A phenylalanine in a surface loop is the landmark of this site, next to a helix that mixes aliphatic and charged side chains. The target is D,D-heptose 1,7-bisphosphate phosphatase from the Bacteroidota/Chlorobiota group, and the binder is a 124-residue nanobody.

Target sequence: MNKIAVFLDRDGIVNERIIDDYVKTIDDFVFIEDFFETFRIIHDFGALTFLVTNQQGVGKKLMTVKDLSIIHNQMNLILKKKCGANFTEIFFCPSLDEDNDFRRKPNPGMILEAIEKYKLIPEKCIIIGDSKSDILSGKSAKIKTIYIGEVNSEVSSSDYKFKNHKELNSNLEVILSELLL

Starting binder: DVQLVESGGGLVQAGGSLRLSCAASGFTFDDDLEYWGRQAPGKGREWVSGITYKLRLTAYASSVKGRFTISRDNAKNTLYLQMNNLKPEDTALYYCARIVEFIGGGIPYYEQHWGQGTQVTVSS

All structures and outcomes here are computed predictions, plausible but never checked by measurement. Numbering runs sequentially along each chain and follows no antibody scheme.

At the start, the binder's Leu33, Tyr35, Trp47 and Ile99 gather around that phenylalanine, target Phe102. CDR2 lies against the target helix at Leu112, Ile115 and Glu116, while CDR3 reaches target Arg103, Phe92 and Val65. Each round edits the baseline, meaning the best design so far, and is judged against it.

Round 1. Versus the baseline, the Leu57Val variant is probably the stronger binder. In CDR2, leucine rests against target Ile115 and Pro122, whereas valine only grazes these and Leu112. Lighter contact does not explain a gain, though a side chain branched at its beta carbon may suit the local backbone. Val57 is carried forward.

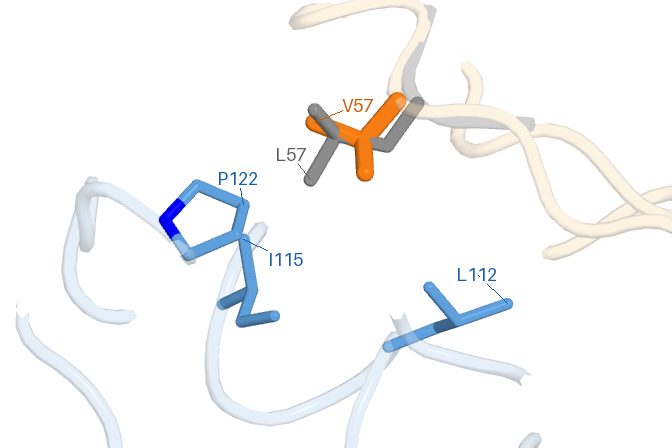
Leu57Val beside target Leu112, Ile115 and Pro122, with the old side chain gray, the new one orange and target residues blue. Here and below, any dashes link polar atoms that lie close in one sampled model; the discussion ignores those that don't recur across predictions.

Round 2. The binder with Tyr35Phe+Val57Trp+Ala59Phe is predicted to be a far weaker hit than the baseline. Beforehand, Tyr35 in CDR1 meets target Phe102, and the two small CDR2 residues skim the surface around target Leu112. The variant has no reliable bound position. Two new aromatic rings may crowd CDR2, but their effect cannot be separated from the loss of the tyrosine hydroxyl.

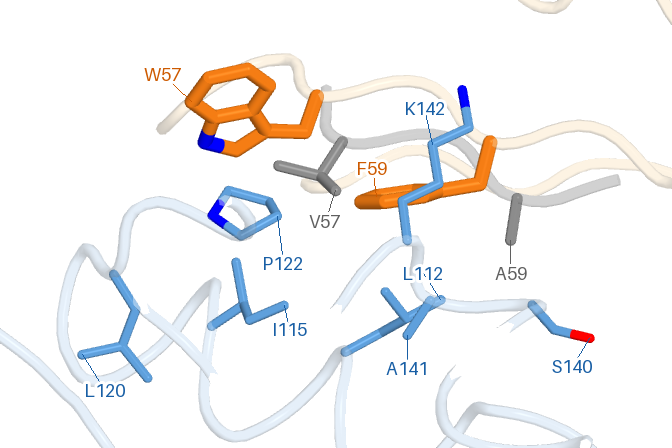
Ala59Phe and Val57Trp near target Leu112, Ile115, Pro122 and Ser140.

Round 3. Edit set Asp30Leu+Gly50Lys+Tyr110Phe; predicted standing against the baseline: underperforms it by a wide margin. In the baseline, Asp30 brushes target Glu116, Gly50 brushes target Phe102, and Tyr110 in CDR3 hydrogen-bonds to target Arg103 and Glu113. The variant cannot be placed with confidence. Phenylalanine lacks the hydroxyl for such bonds, and lysine brings bulk and charge close to Phe102, so either could be responsible.

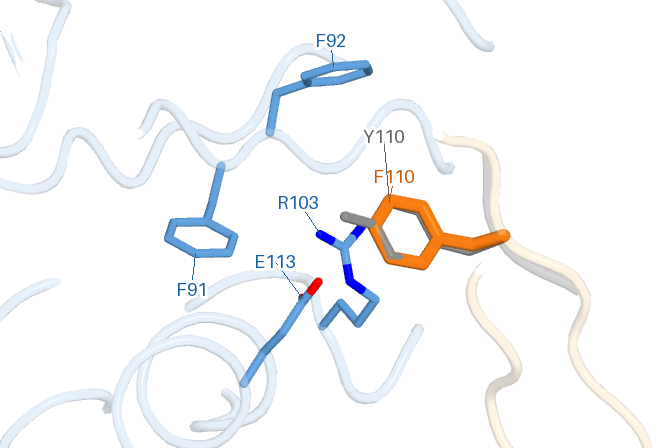
Tyr110Phe laid onto the earlier design's pose, with target Phe91, Phe92, Arg103 and Glu113.

Round 4. The Thr52Ser variant is a drop, expected to bind the target far worse. Thr52 in CDR2 sits against target Leu112 and Glu116 and hydrogen-bonds to the latter. With serine, the binding arrangement becomes uncertain. Serine keeps a hydroxyl, which suggests that threonine's methyl group matters, by filling space or by holding the side chain in one orientation.

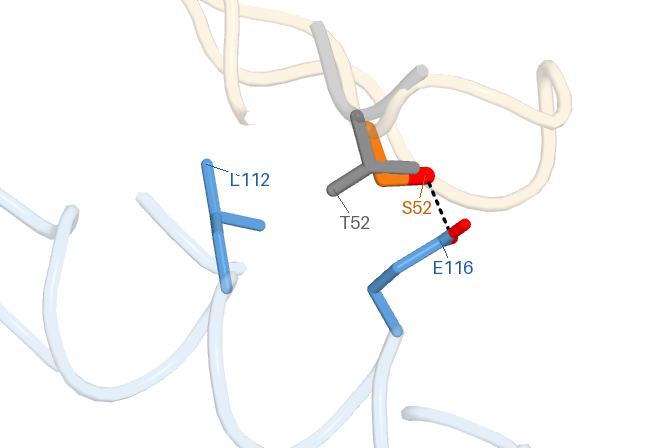
Thr52Ser with target Leu112 and Glu116.

Round 5. Versus the baseline, Asp31Trp+Leu33Lys+Tyr110Glu is probably a much weaker binder. Asp31 has only slight contact with the target, but Leu33 nestles among target Phe102, Gly109, Leu112 and Glu113. No dependable complex emerges after the edits. Burying a lysine there could be costly, as could placing the binder's new Glu110 beside target Glu113, but neither edit is tested alone.

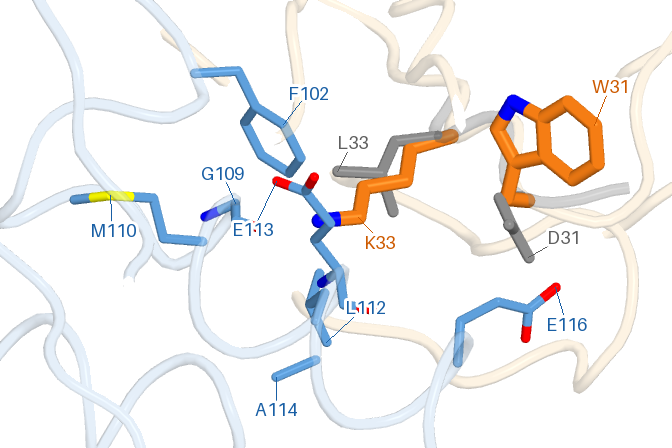
Leu33Lys and Asp31Trp laid onto the earlier design's pose, near target Phe102, Leu112, Glu113 and Glu116.

Round 6. The binder with Val57Ile is modelled as a hit comparable to the baseline. Isoleucine turns valine's glancing contact with target Pro122 into proper packing, with no evident benefit. Both residues are beta-branched, which fits the idea that shape counts for more than reach here. Val57 stays.

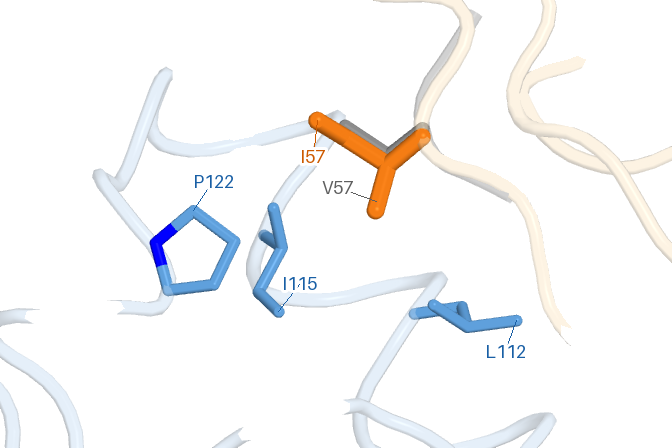
Val57Ile with target Leu112, Ile115 and Pro122.

Round 7. Edit Gln112Leu; predicted standing against the baseline: falls far below it. The binder's Gln112, in CDR3, hydrogen-bonds to target Asp101, while leucine finds no lasting contact. An amide can donate a hydrogen bond to a carboxylate and a hydrocarbon cannot, so this polar link probably helps anchor the binder to the Phe102 loop.

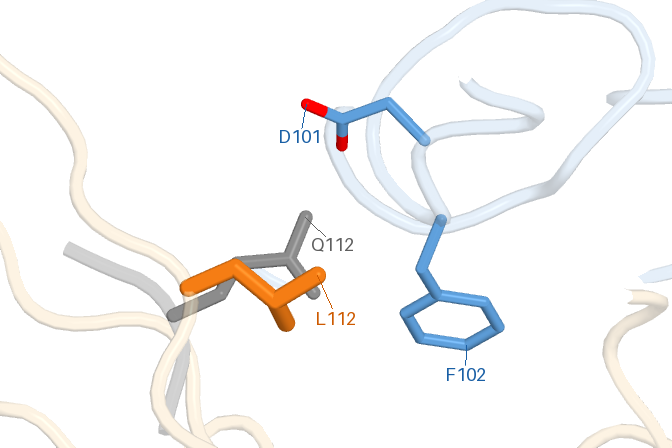
Gln112Leu with target Asp101 and Phe102.

Round 8. The Tyr35Trp variant is a drop, predicted to bind worse. Either ring lies against target Phe102, but with tryptophan the binder's Tyr110 loses its hydrogen bond to target Arg103. A close approach of like charges, binder Glu101 and target Glu89, also disappears without rescuing the variant. The larger ring may be displacing its neighbours.

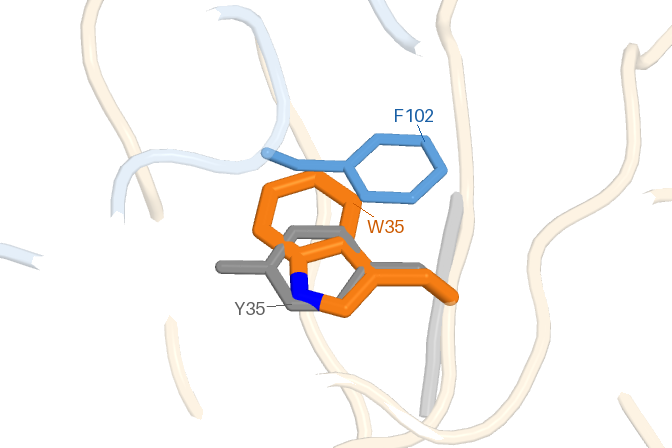
Tyr35Trp with target Phe102.

Round 9. Versus the baseline, the Leu33Thr variant is probably the weaker binder. Threonine keeps the contact with target Phe102 but gives up Gly109, Leu112 and Glu113. New packing between binder Ala59 and target Pro108 does not make up the difference. A short, polar side chain seems poorly suited to bridging the target's loop and helix.

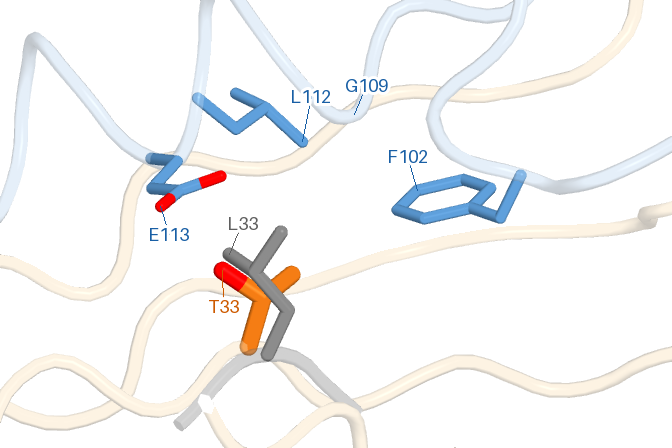
Leu33Thr among target Phe102, Gly109, Leu112 and Glu113.

Round 10. The binder with Tyr53Val is predicted to be a stronger hit than the baseline. This CDR2 position makes a backbone hydrogen bond to target Glu116 with either side chain. The gains appear elsewhere, as binder Asp31 settles against target Lys117 and binder Ile107 against target Ser69, so the benefit may come from a small change in seating. Val53 is carried forward.

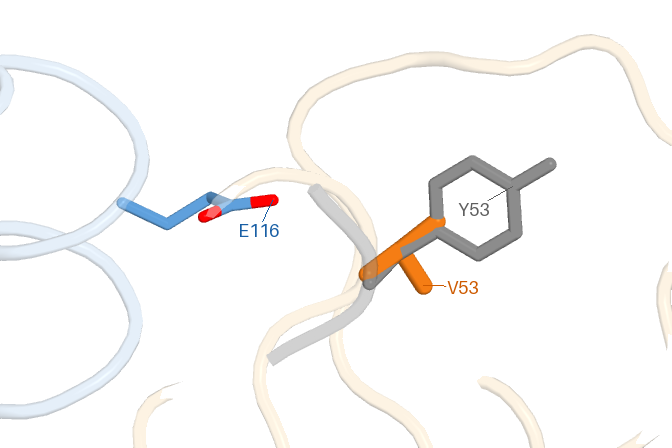
Tyr53Val with target Glu116.

Round 11. Edit Ile99Trp; computed standing against the baseline: underperforms it heavily. Ile99 in CDR3 presses against target Phe102 and Arg103. Tryptophan keeps Arg103 and adds a hydrogen bond to target Asp101, but leaves Phe102. Binder Leu33 also loses Phe102, and binder Thr58 loses its hydrogen bonds to target Lys142. The indole appears to lever the surfaces apart.

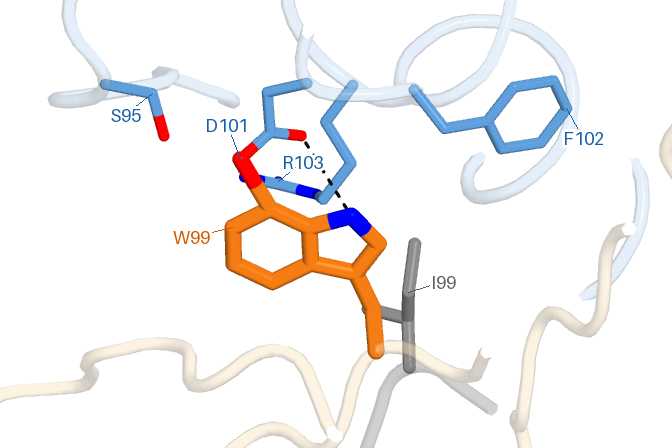
Ile99Trp with target Ser95, Asp101, Phe102 and Arg103.

Round 12. The Tyr35Trp variant, now built on the Val53 baseline, is a drop, expected to bind far worse. Tryptophan again touches target Phe102 as tyrosine does, but this time binder Ile99 loses its hold on that ring. In both backgrounds a CDR3 contact suffers, which points to limited room at position 35.

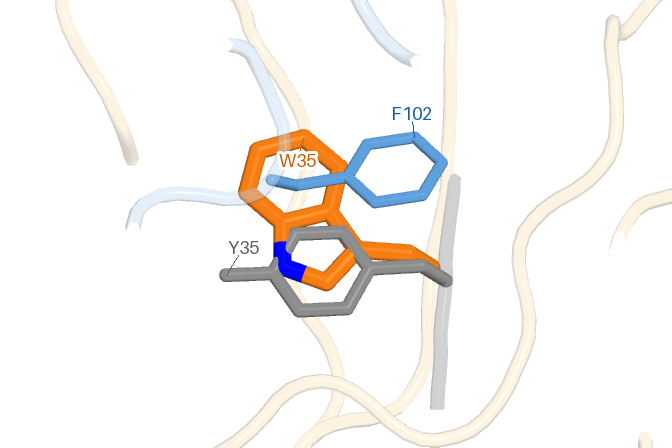
Tyr35Trp beside target Phe102.

Round 13. Versus the baseline, the Tyr109Leu variant is probably the stronger binder. The CDR3 tyrosine has no persistent partner, whereas leucine reaches target Val65, and binder Ile107 gains contact with target Phe92. An aliphatic side chain seems to fit this second hydrophobic patch better. Leu109 is carried forward.

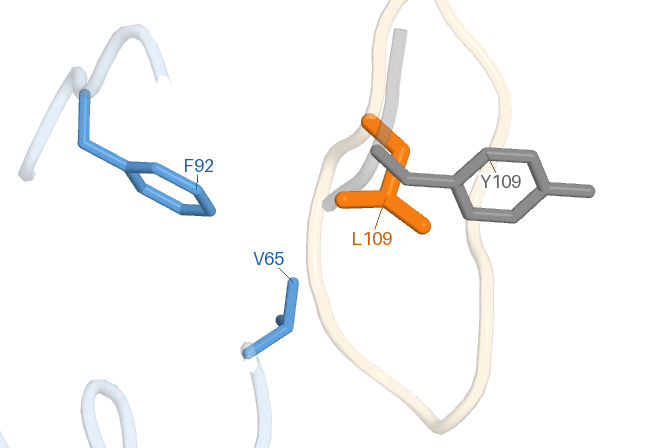
Tyr109Leu with target Val65 and Phe92.

Round 14. The binder with Asp31Pro+Asp32Leu+Leu33Val is modelled as a stronger hit than the baseline. In CDR1, Asp31 lies against target Lys117 and the like-charged Glu116, and proline withdraws from both. Asp32 scarcely reaches Glu116, while leucine rests along Glu116 and Lys117. Val33 retains target Phe102, Leu112 and Glu113, losing Gly109.

Elsewhere, binder Lys54, Val57 and Ile99 gain packing, Thr52 and Val53 lose their hydrogen bonds to target Glu116, and Ile107 leaves target Val65. Removing negative charge beside the helix's glutamates is a plausible cause of the gain, but no single edit can take the credit. All three are carried forward.

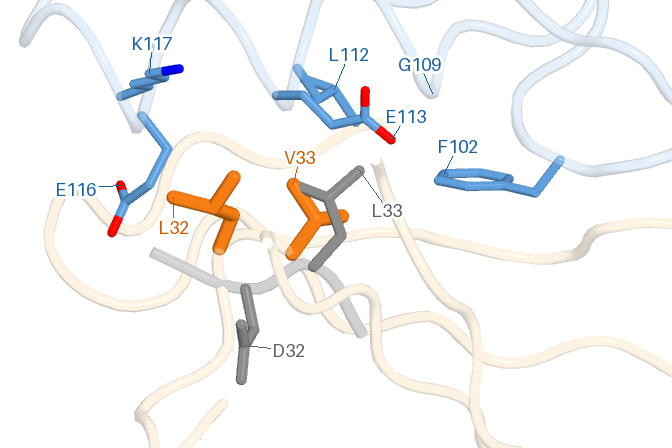
Leu33Val and Asp32Leu with target Phe102, Leu112, Glu113, Glu116 and Lys117.

Round 15. Edit Tyr35His; predicted standing against the baseline: matches it. Histidine meets target Phe102 just as tyrosine does, suggesting that a smaller ring suffices where tryptophan is too large. Tyr35 stays.

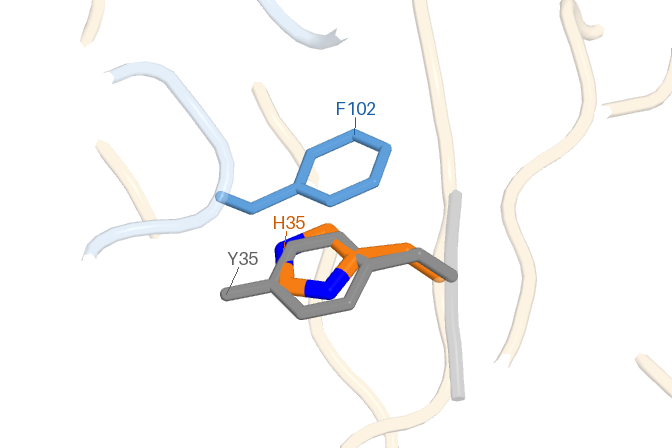
Tyr35His with target Phe102.

Round 16. The Lys54Asn variant brings no clear gain or loss in predicted binding. Both CDR2 residues make a backbone hydrogen bond to target Glu116. Asparagine replaces lysine's packing there with another hydrogen bond, while binder Val33 slips off target Phe102. These changes may cancel, and Lys54 stays.

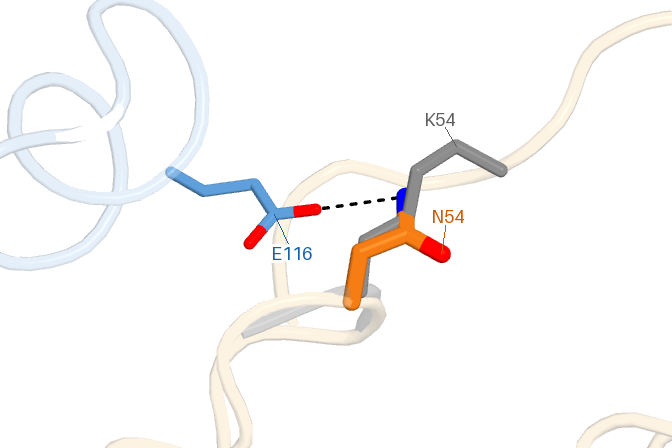
Lys54Asn with target Glu116.

Round 17. Versus the baseline, the Leu55His variant is probably about as good a binder. Leucine, in CDR2, covers target Ile115, Glu116 and Lys119. Histidine keeps Lys119 and the backbone bond to Glu116, trading the other packing for a further hydrogen bond to that glutamate. Binder Val53 also regains its backbone bond there. Polar contact seems to offset the lost nonpolar contact, and Leu55 stays.

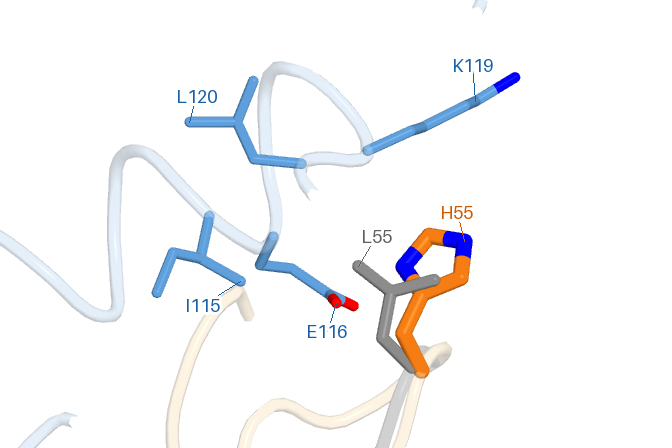
Leu55His with target Ile115, Glu116, Lys119 and Leu120.

The best design overall is the one from round 14, carrying Asp31Pro+Asp32Leu+Leu33Val+Tyr53Val+Leu57Val+Tyr109Leu. It is predicted to bind far better than the start, and its interface is modelled with confidence.

Final binder: DVQLVESGGGLVQAGGSLRLSCAASGFTFDPLVEYWGRQAPGKGREWVSGITVKLRVTAYASSVKGRFTISRDNAKNTLYLQMNNLKPEDTALYYCARIVEFIGGGIPLYEQHWGQGTQVTVSS

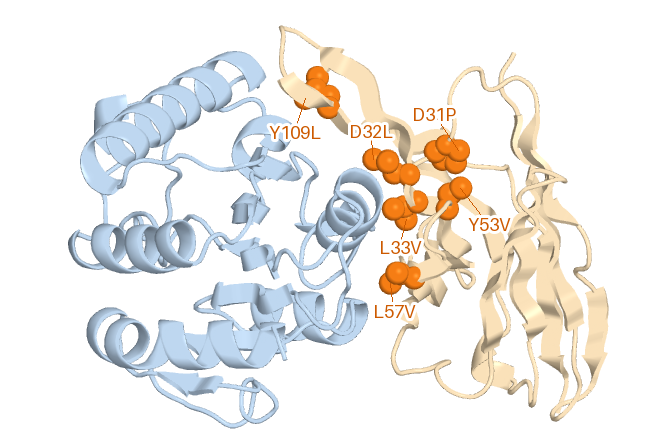
The whole final complex, with the target pale blue, the binder pale orange and side chains that differ from the start as orange spheres.

The predictions favor a snug enclosure of target Phe102, with a nonpolar aliphatic residue at binder position 33, a modest ring such as tyrosine or histidine at 35, and isoleucine at 99. Framework Trp47 completes the enclosure, though no round tests it. Beside this core they favor Gln112 as a hydrogen-bond partner for target Asp101. Binder Tyr110, which ends up bonded to target Glu89 and Lys117, also looks worth keeping, although it is only ever changed alongside other residues.

Along the target helix, the predictions favor threonine at binder position 52, valine over tyrosine at 53, and valine or isoleucine at 57. Positions 54 and 55 tolerate polar replacements that keep their backbone bonds to target Glu116. An uncharged stretch at 31 to 33 is favored as a set, and leucine at 109 suits the patch around target Val65 and Phe92.

They disfavor tryptophan at binder positions 35 or 99, serine at 52, threonine at 33 and leucine at 112. On the weaker evidence of combined edits, they also argue against lysine beside target Phe102 and against large aromatics at binder positions 57 and 59.